# Nanobody mutations at the interface with endoribonuclease YbeY

The target was endoribonuclease YbeY from Leptolinea, possibly one domain of the full protein.

Target sequence: MTLSCIRHIAKSSLSTTQTDGDVSIIFTNNTEIHNLNRDFRDVDAPTDVLSFPSDEVDPDSGVRYLGDIVISVEKAATQAKIAGKPLFDEISMLIVHGCLHLAGFDHSSDEQRDEMKKLQESILANLGIKNYSWPEEI

Starting nanobody, numbered sequentially along the chain: EVQLVESGGGQVETGGSLRLSCQASGSTLSVYLYAWFRQRPGKEREFVATIFSIRDSTTYGSSVKGRFTISRDNAKSTVYLQMNSLKPEDTAVYYCYAWQEGSRSWGQGTQVTVSS

The two are predicted to dock like this:
Amino acid sequence: MTLSCIRHIAKSSLSTTQTDGDVSIIFTNNTEIHNLNRDFRDVDAPTDVLSFPSDEVDPDSGVRYLGDIVISVEKAATQAKIAGKPLFDEISMLIVHGCLHLAGFDHSSDEQRDEMKKLQESILANLGIKNYSWPEEI
Amino acid sequence: EVQLVESGGGQVETGGSLRLSCQASGSTLSVYLYAWFRQRPGKEREFVATIFSIRDSTTYGSSVKGRFTISRDNAKSTVYLQMNSLKPEDTAVYYCYAWQEGSRSWGQGTQVTVSS
Repeated sequence: MTLSCIRHIAKSSLSTTQTDGDVSIIFTNNTEIHNLNRDFRDVDAPTDVLSFPSDEVDPDSGVRYLGDIVISVEKAATQAKIAGKPLFDEISMLIVHGCLHLAGFDHSSDEQRDEMKKLQESILANLGIKNYSWPEEI
Repeated sequence: EVQLVESGGGQVETGGSLRLSCQASGSTLSVYLYAWFRQRPGKEREFVATIFSIRDSTTYGSSVKGRFTISRDNAKSTVYLQMNSLKPEDTAVYYCYAWQEGSRSWGQGTQVTVSS
């Protein structure tokens, strides 16, 4: 997956939610993301994606910085293999999911989960991605 | 691996200010983020603030947002926590934290005591 693809997926997610700003994405493994999930979220389990929201403006460019997204490529590869879909599609879905969290969406309730799911499906469809599912850690 | 040493703790009156420092040494160029956590008396350790190394983007716990500022000085390999408008509820041991590929590190902690 190229940097150009990552930018396109993130931009599509943010524009669909009418959210303006930049994001950064860090790719890691199950062990590292497990440690972060425990340390920052008090959840002693691996996850596929974590979001760290921020609200800062680059003083030189004026661009908002929305935060950082951490994705386990190892978890994504396992999920893609189980679902019988390309790794590219799985990572794209995780980027969309992380961007929606930075945009203020959340899935704590059934109503919030349904709204977020519909947005993910719409964004992925516009990106030409048809084989998608919710992240394991919904 | 990174080693972290906190300093700057002490006693201060309600409404006062303190600045904590965290000196990082070792393989600091590979650090993804630094953070401050705290452990209040009788409570579990809790997140206070983070700073990501790429863009110095910051995130704050809700109880400290607007009062605390995390920053860093790359030339000195030092992370700071500026604590303003301190309250008795801010009394805790404050821990520096670093995450890098393959490891995470904690400092030994520094005590902050806010008197009424």

All structures and binding outcomes described here were computational predictions, and none was measured experimentally.

## The CDR loops and their polar partners

The first variant combined Y32K in CDR1 with T58K in CDR2. Tyr32 had rested against target Ile26, while Thr58 hydrogen-bonded to target Ser54 and Glu56. Computed binding went up, and the variant became the incumbent, the design on which subsequent mutations were made. Lys32 only grazed the target, whereas Lys58 kept the backbone bond to Ser54 and formed a salt bridge with Glu56. That charge pairing plausibly helped, although the mutations were not separated.

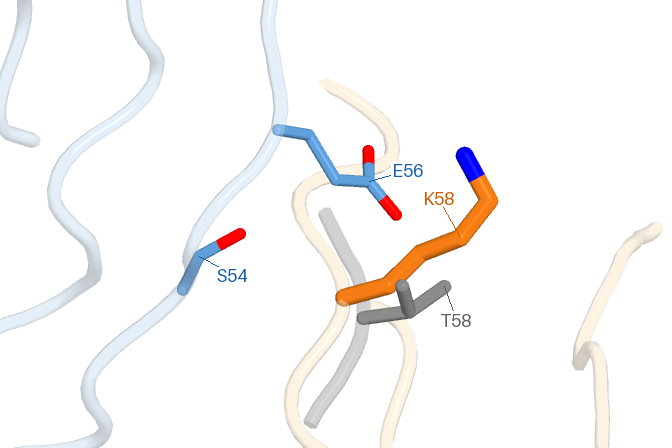
T58K beside target Ser54 and Glu56, with the old side chain gray, the new one orange and target residues blue. Each close-up shows one of several predicted models, with close polar atoms joined by dashes; the discussion ignores those that don't recur across predictions.

L33R, T50R and S57R came next. Leu33 and Thr50 had packed against target Phe40, and Ser57 had hydrogen-bonded to target Asp68. The calculation strongly disfavored the variant, and no reliable complex emerged. Long, charged side chains may have been hard to accommodate around a hydrophobic ring.

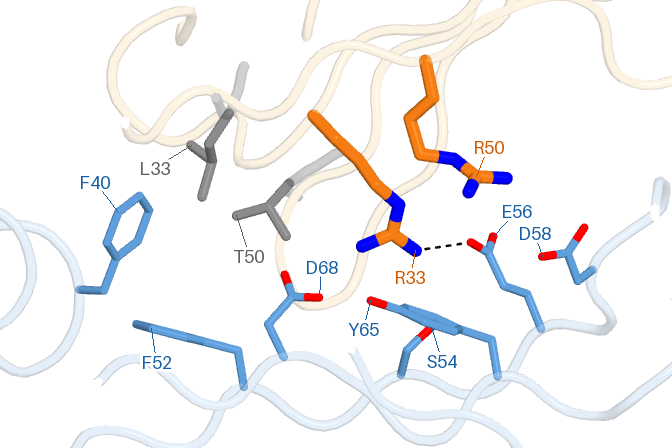
L33R and T50R near target Phe40, Phe52 and Asp68.

Another variant joined F52I with Y97R and R104E in CDR3. Binder Phe52 had lain against target Ile26, Phe52 and Asp68. Tyr97 had packed on target Phe40 and hydrogen-bonded to Asp39, with which Arg104 formed a salt bridge. Computed binding fell sharply, leaving the docking uncertain. Lost aromatic packing and repulsion between Glu104 and target Asp39 were both possible causes.

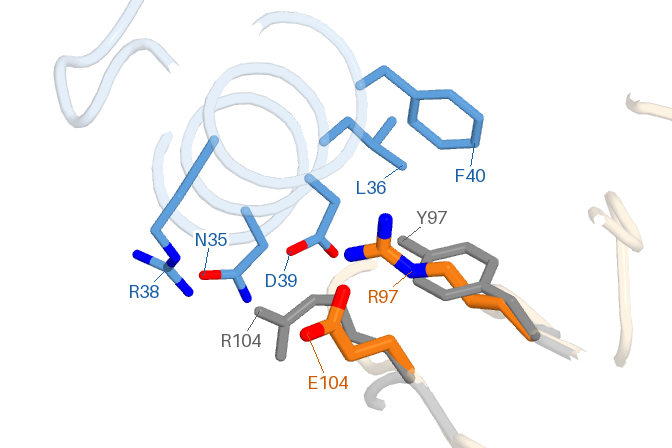
Y97R and R104E, laid onto the earlier design's pose, near target Asn35, Asp39 and Phe40.

K32S alone shortened a side chain that had only brushed target Ile26 and Phe27. It was expected to reduce affinity greatly, and the nanobody could not be placed with confidence. Such slight contacts did not explain the loss.

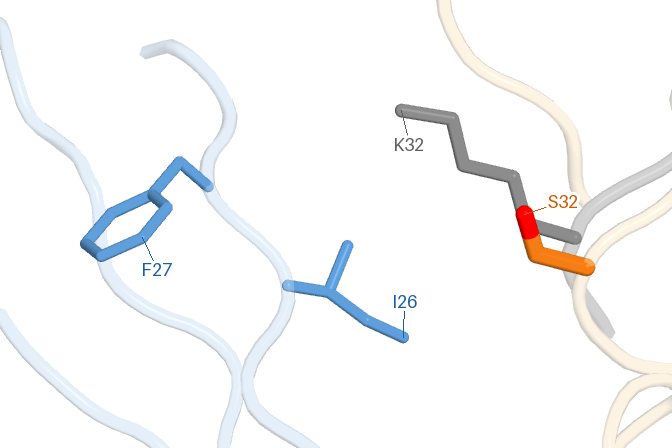
K32S beside target Ile26 and Phe27.

In CDR2, R55K was paired with T59K. Arg55 had formed a salt bridge with target Asp22 and a hydrogen bond to Ser24, while Thr59 packed on target Phe52 and Pro53 and bonded to the Pro53 backbone. The pair was heavily disfavored by the calculation, with no dependable binding mode. Since Lys55 retained a positive charge, the loss of the short, hydrogen-bonding threonine was a reasonable suspect.

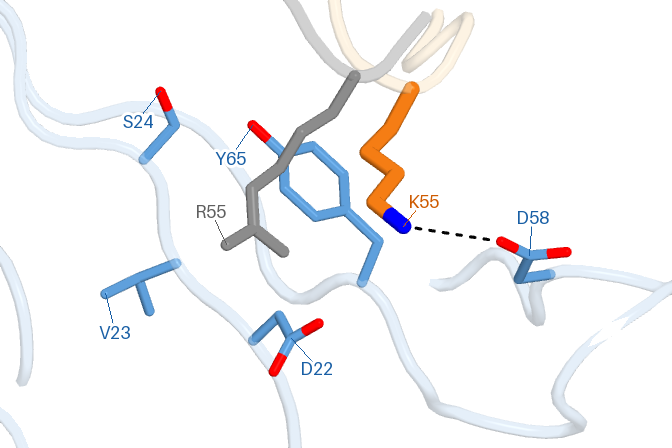
R55K near target Asp22, Ser24 and Tyr65.

E101G removed a CDR3 side chain that had lightly touched target Thr28 and Asn29. Computed binding dropped steeply, and the model settled on no credible arrangement. The contacts offered little explanation, though glycine might have loosened the loop.

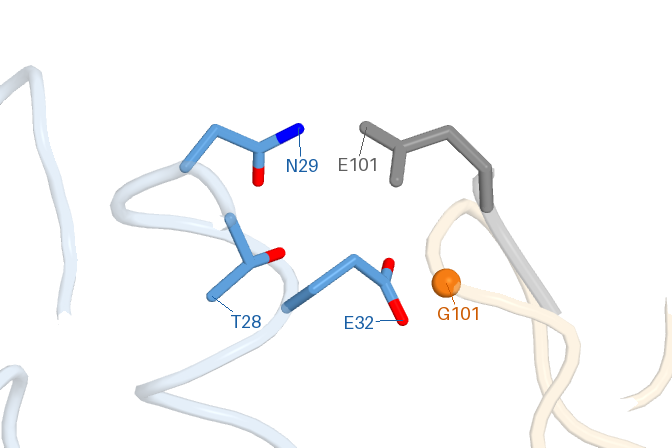
E101G near target Thr28, Asn29 and Glu32.

## The hydrophobic center and its borders

T50Y and G102H altered the threonine against target Phe40 and a glycine whose backbone bonded to target Glu32. Computed binding was essentially unchanged, so the incumbent stayed. Tyr50 packed on target Phe40 and Phe52 and hydrogen-bonded to the Pro53 backbone, while His102 bonded to target Asn29. The Glu32 backbone bond and the packing of Thr59 on Pro53 disappeared, so gains and losses may have canceled.

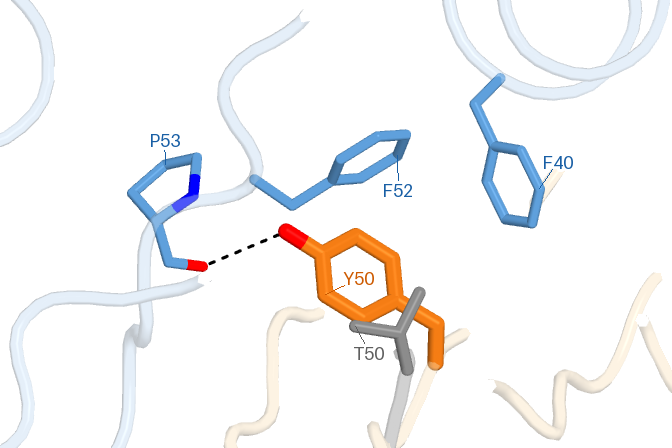
T50Y beside target Phe40, Phe52 and Pro53.

W99L replaced the CDR3 tryptophan that had covered target Ile26 and Leu36 and hydrogen-bonded to Glu32. This single mutation was expected to reduce affinity severely and yielded no trustworthy complex. Leucine is hydrophobic too, but it lacks the breadth and the hydrogen-bond donor of an indole, either of which could have mattered.

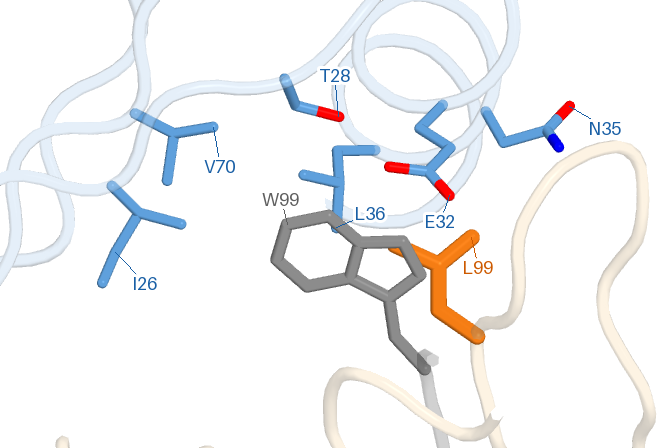
W99L among target Ile26, Glu32, Leu36 and Val70.

F52L changed only the binder ring seated against target Ile26, Phe52 and Asp68. The calculation disfavored it by a wide margin, and the orientation became unreliable. Together with the earlier isoleucine variant, this suggested that the site needed a flat aromatic surface as well as hydrophobicity.

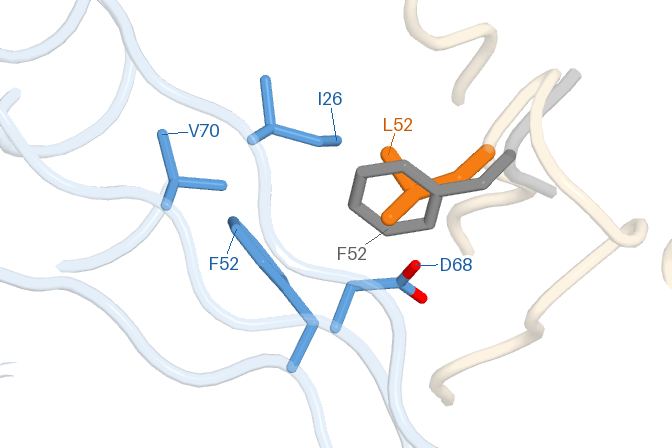
Binder F52L among target Ile26, Phe52, Asp68 and Val70.

R55Y, E101S and R104K were then combined. The two arginines had paired with target Asp22 and Asp39, respectively, and Glu101 had skimmed target Thr28 and Asn29. Computed binding went far down, without a convincing docked structure. Bulk at position 55 or another loss of Glu101 could have been responsible.

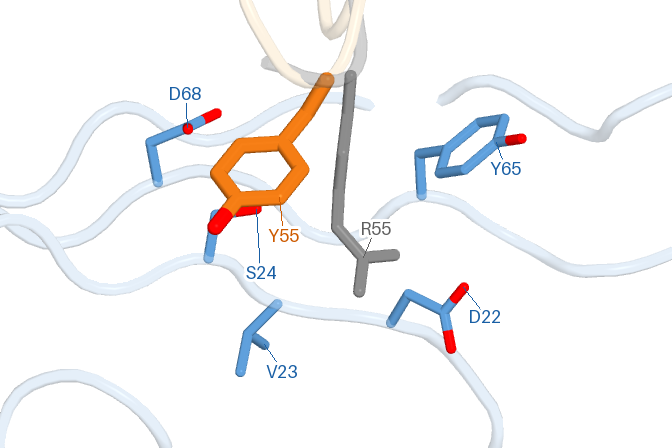
R55Y, laid onto the earlier design's pose, near target Asp22, Ser24 and Tyr65.

T50F and S103Y put rings in place of the threonine against target Phe40 and a serine at the edge of target Glu32. A large reduction in affinity was expected, and no secure placement was found. Because tyrosine had been accommodated at position 50, size there seemed an unlikely cause. Its missing hydroxyl or the bulk of Tyr103 was more plausible.

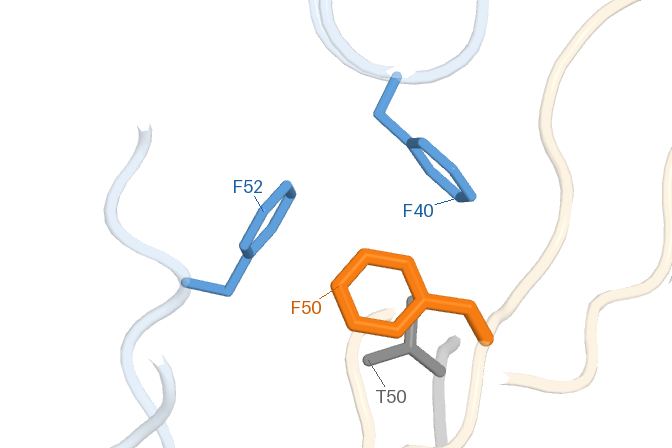
T50F beside target Phe40 and Phe52.

The next variant carried S57N, Y97W and S103D. Ser57 had bonded to target Asp68, Tyr97 had engaged target Asp39 and Phe40, and Ser103 had grazed target Glu32. It was strongly disfavored by the calculation, which left the complex poorly defined. The larger residues at 57 and 97 may have crowded the interface, and Asp103 may have been repelled by target Glu32.

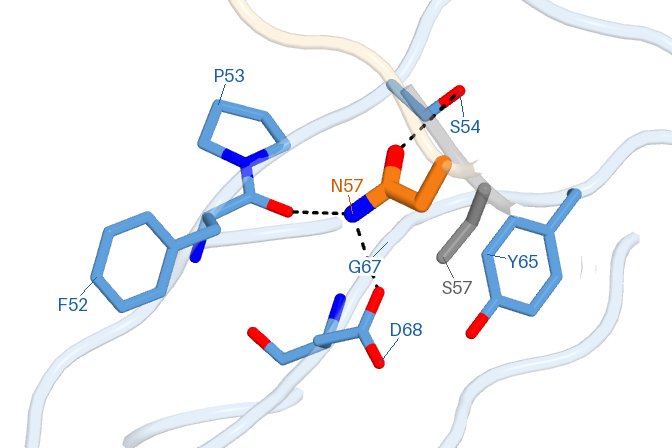
S57N near target Ser54, Tyr65 and Asp68.

## The CDR2 turn and the tip of CDR3

S57G removed the hydroxyl that had bonded to target Asp68. Computed binding went up, making this variant the incumbent. Gly57 made only glancing contact with target Ser54, Tyr65 and Asp68, but binder Phe52 now also reached target Val70, while Thr59 lost its packing on Pro53. Glycine probably let CDR2 settle more closely, consistent with the poor showing of variants carrying arginine or asparagine here.

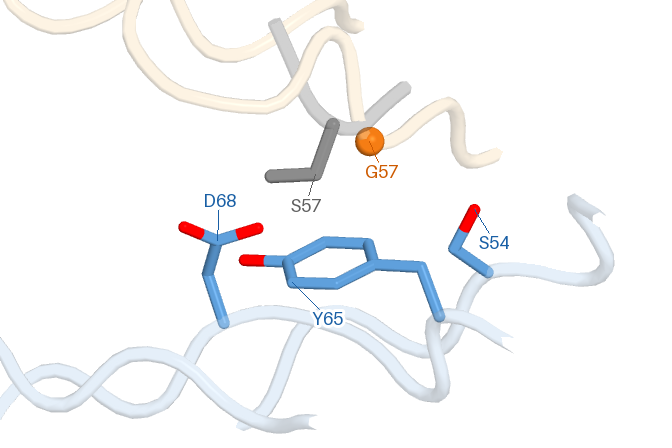
S57G beside target Ser54, Tyr65 and Asp68.

R55S, S103P and R104S followed on that background. Arg55 had paired with target Asp22 and packed on Tyr65, Ser103 had brushed target Glu32, and Arg104 had paired with target Asp39 close to the like-charged Arg38. The calculation favored this variant, and all three mutations were carried forward. Ser55 hydrogen-bonded to target Tyr65 and Asp68, while Pro103 and Ser104 barely met the target helix. Lys32 gained a salt bridge with target Glu32, Trp99 shifted its hydrogen bond to the backbone of that residue, and Thr59 regained its packing. A closer CDR2 fit, a stiffer CDR3 and relief of repulsion could each have contributed.

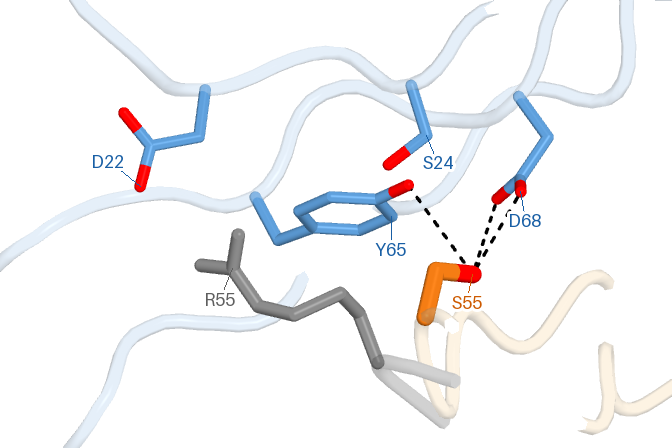
R55S near target Asp22, Tyr65 and Asp68.

F52H, T59Y and Q100N were applied together. Binder Phe52 had packed on target Ile26, Phe52, Asp68 and Val70, Thr59 had engaged target Pro53, and Gln100 had barely reached target Glu32. Computed binding declined drastically, and no confident model resulted. A polar ring probably suited the hydrophobic patch poorly, and Tyr59 may have been too large.

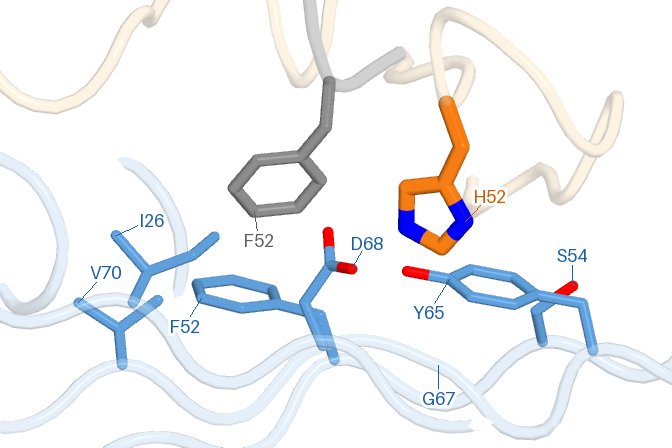
Binder F52H among target Ile26, Phe52, Asp68 and Val70.

Another combination comprised S55F, Q100R and G102S. Ser55 had bonded to target Tyr65 and Asp68, Gln100 had skirted target Glu32, and the Gly102 backbone had bonded to target Asn35. The variant was expected to reduce affinity substantially. Phe55 packed on target Ser24 and Tyr65 and Arg100 remained peripheral, but the hydrogen bonds from positions 55 and 102 vanished, along with the Lys32 salt bridge and the Thr59 packing. The new packing apparently could not compensate.

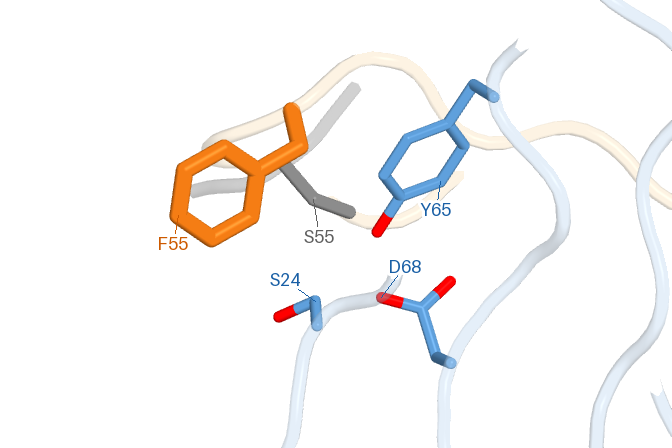
S55F beside target Ser24, Tyr65 and Asp68.

Q100L and S104R changed residues in marginal contact, Gln100 with target Glu32 and Ser104 with target Asn35 and Asp39. Computed binding went down, and the incumbent was retained. Leu100 gained no packing, while Arg104 recovered its salt bridge with Asp39 and again approached target Arg38. Repulsion or an exposed leucine may have outweighed the restored ion pair.

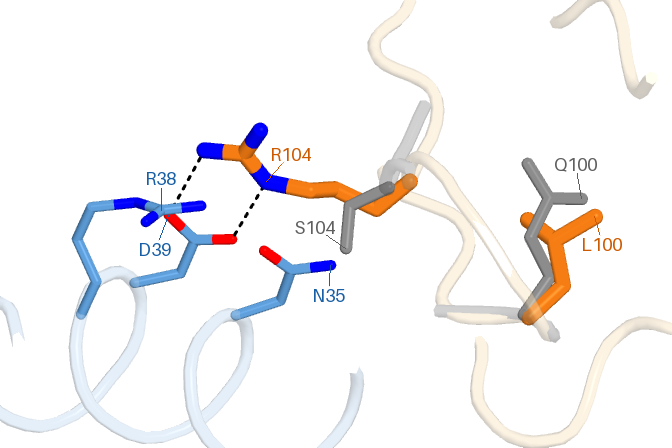
S104R and Q100L near target Asn35, Arg38 and Asp39.

## The complex and the target's preferences

The best design carried Y32K, R55S, S57G, T58K, S103P and R104S. The calculation favored it greatly over the starting nanobody and modeled its interface confidently.

Final sequence: EVQLVESGGGQVETGGSLRLSCQASGSTLSVKLYAWFRQRPGKEREFVATIFSISDGKTYGSSVKGRFTISRDNAKSTVYLQMNSLKPEDTAVYYCYAWQEGPSSWGQGTQVTVSS

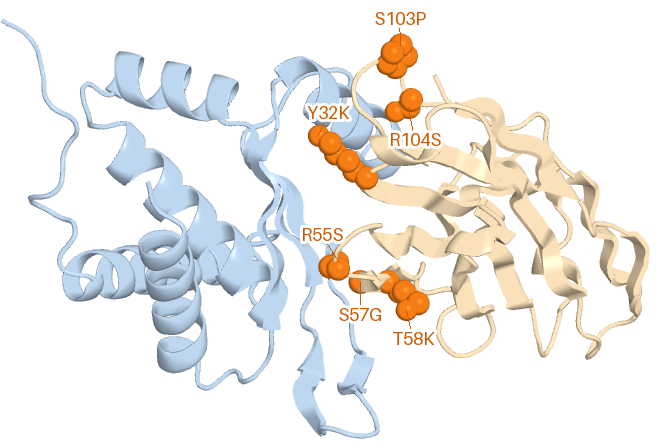
The final complex, with the target pale blue, the binder pale orange and side chains that differ from the start shown as orange spheres.

The predictions favored an interface anchored by binder Phe52 and Trp99 on the hydrophobic surface formed by target Ile26, Leu36, Phe52 and Val70. Leucine could replace neither ring. Target Phe40 was enclosed by binder Leu33, Phe37, Phe47, Thr50 and Tyr97, and variants that put arginine into this cluster fared badly.

Around that center, the calculation preferred designs with small residues in CDR2: glycine at 57, serine at 55 to bond with target Tyr65 and Asp68, and threonine at 59 against target Pro53. Lysines at 32 and 58 complemented target Glu32 and Glu56, and the favored CDR3 ended its tip with Pro103 and Ser104, although these residues were introduced only in combinations.

The predictions argued against rings at 55, larger side chains at 57 or 59, and trimming Lys32 or Glu101 merely because their contacts looked slight. They also gave no reason to pursue every salt bridge, since designs without the arginines at 55 and 104 came out ahead.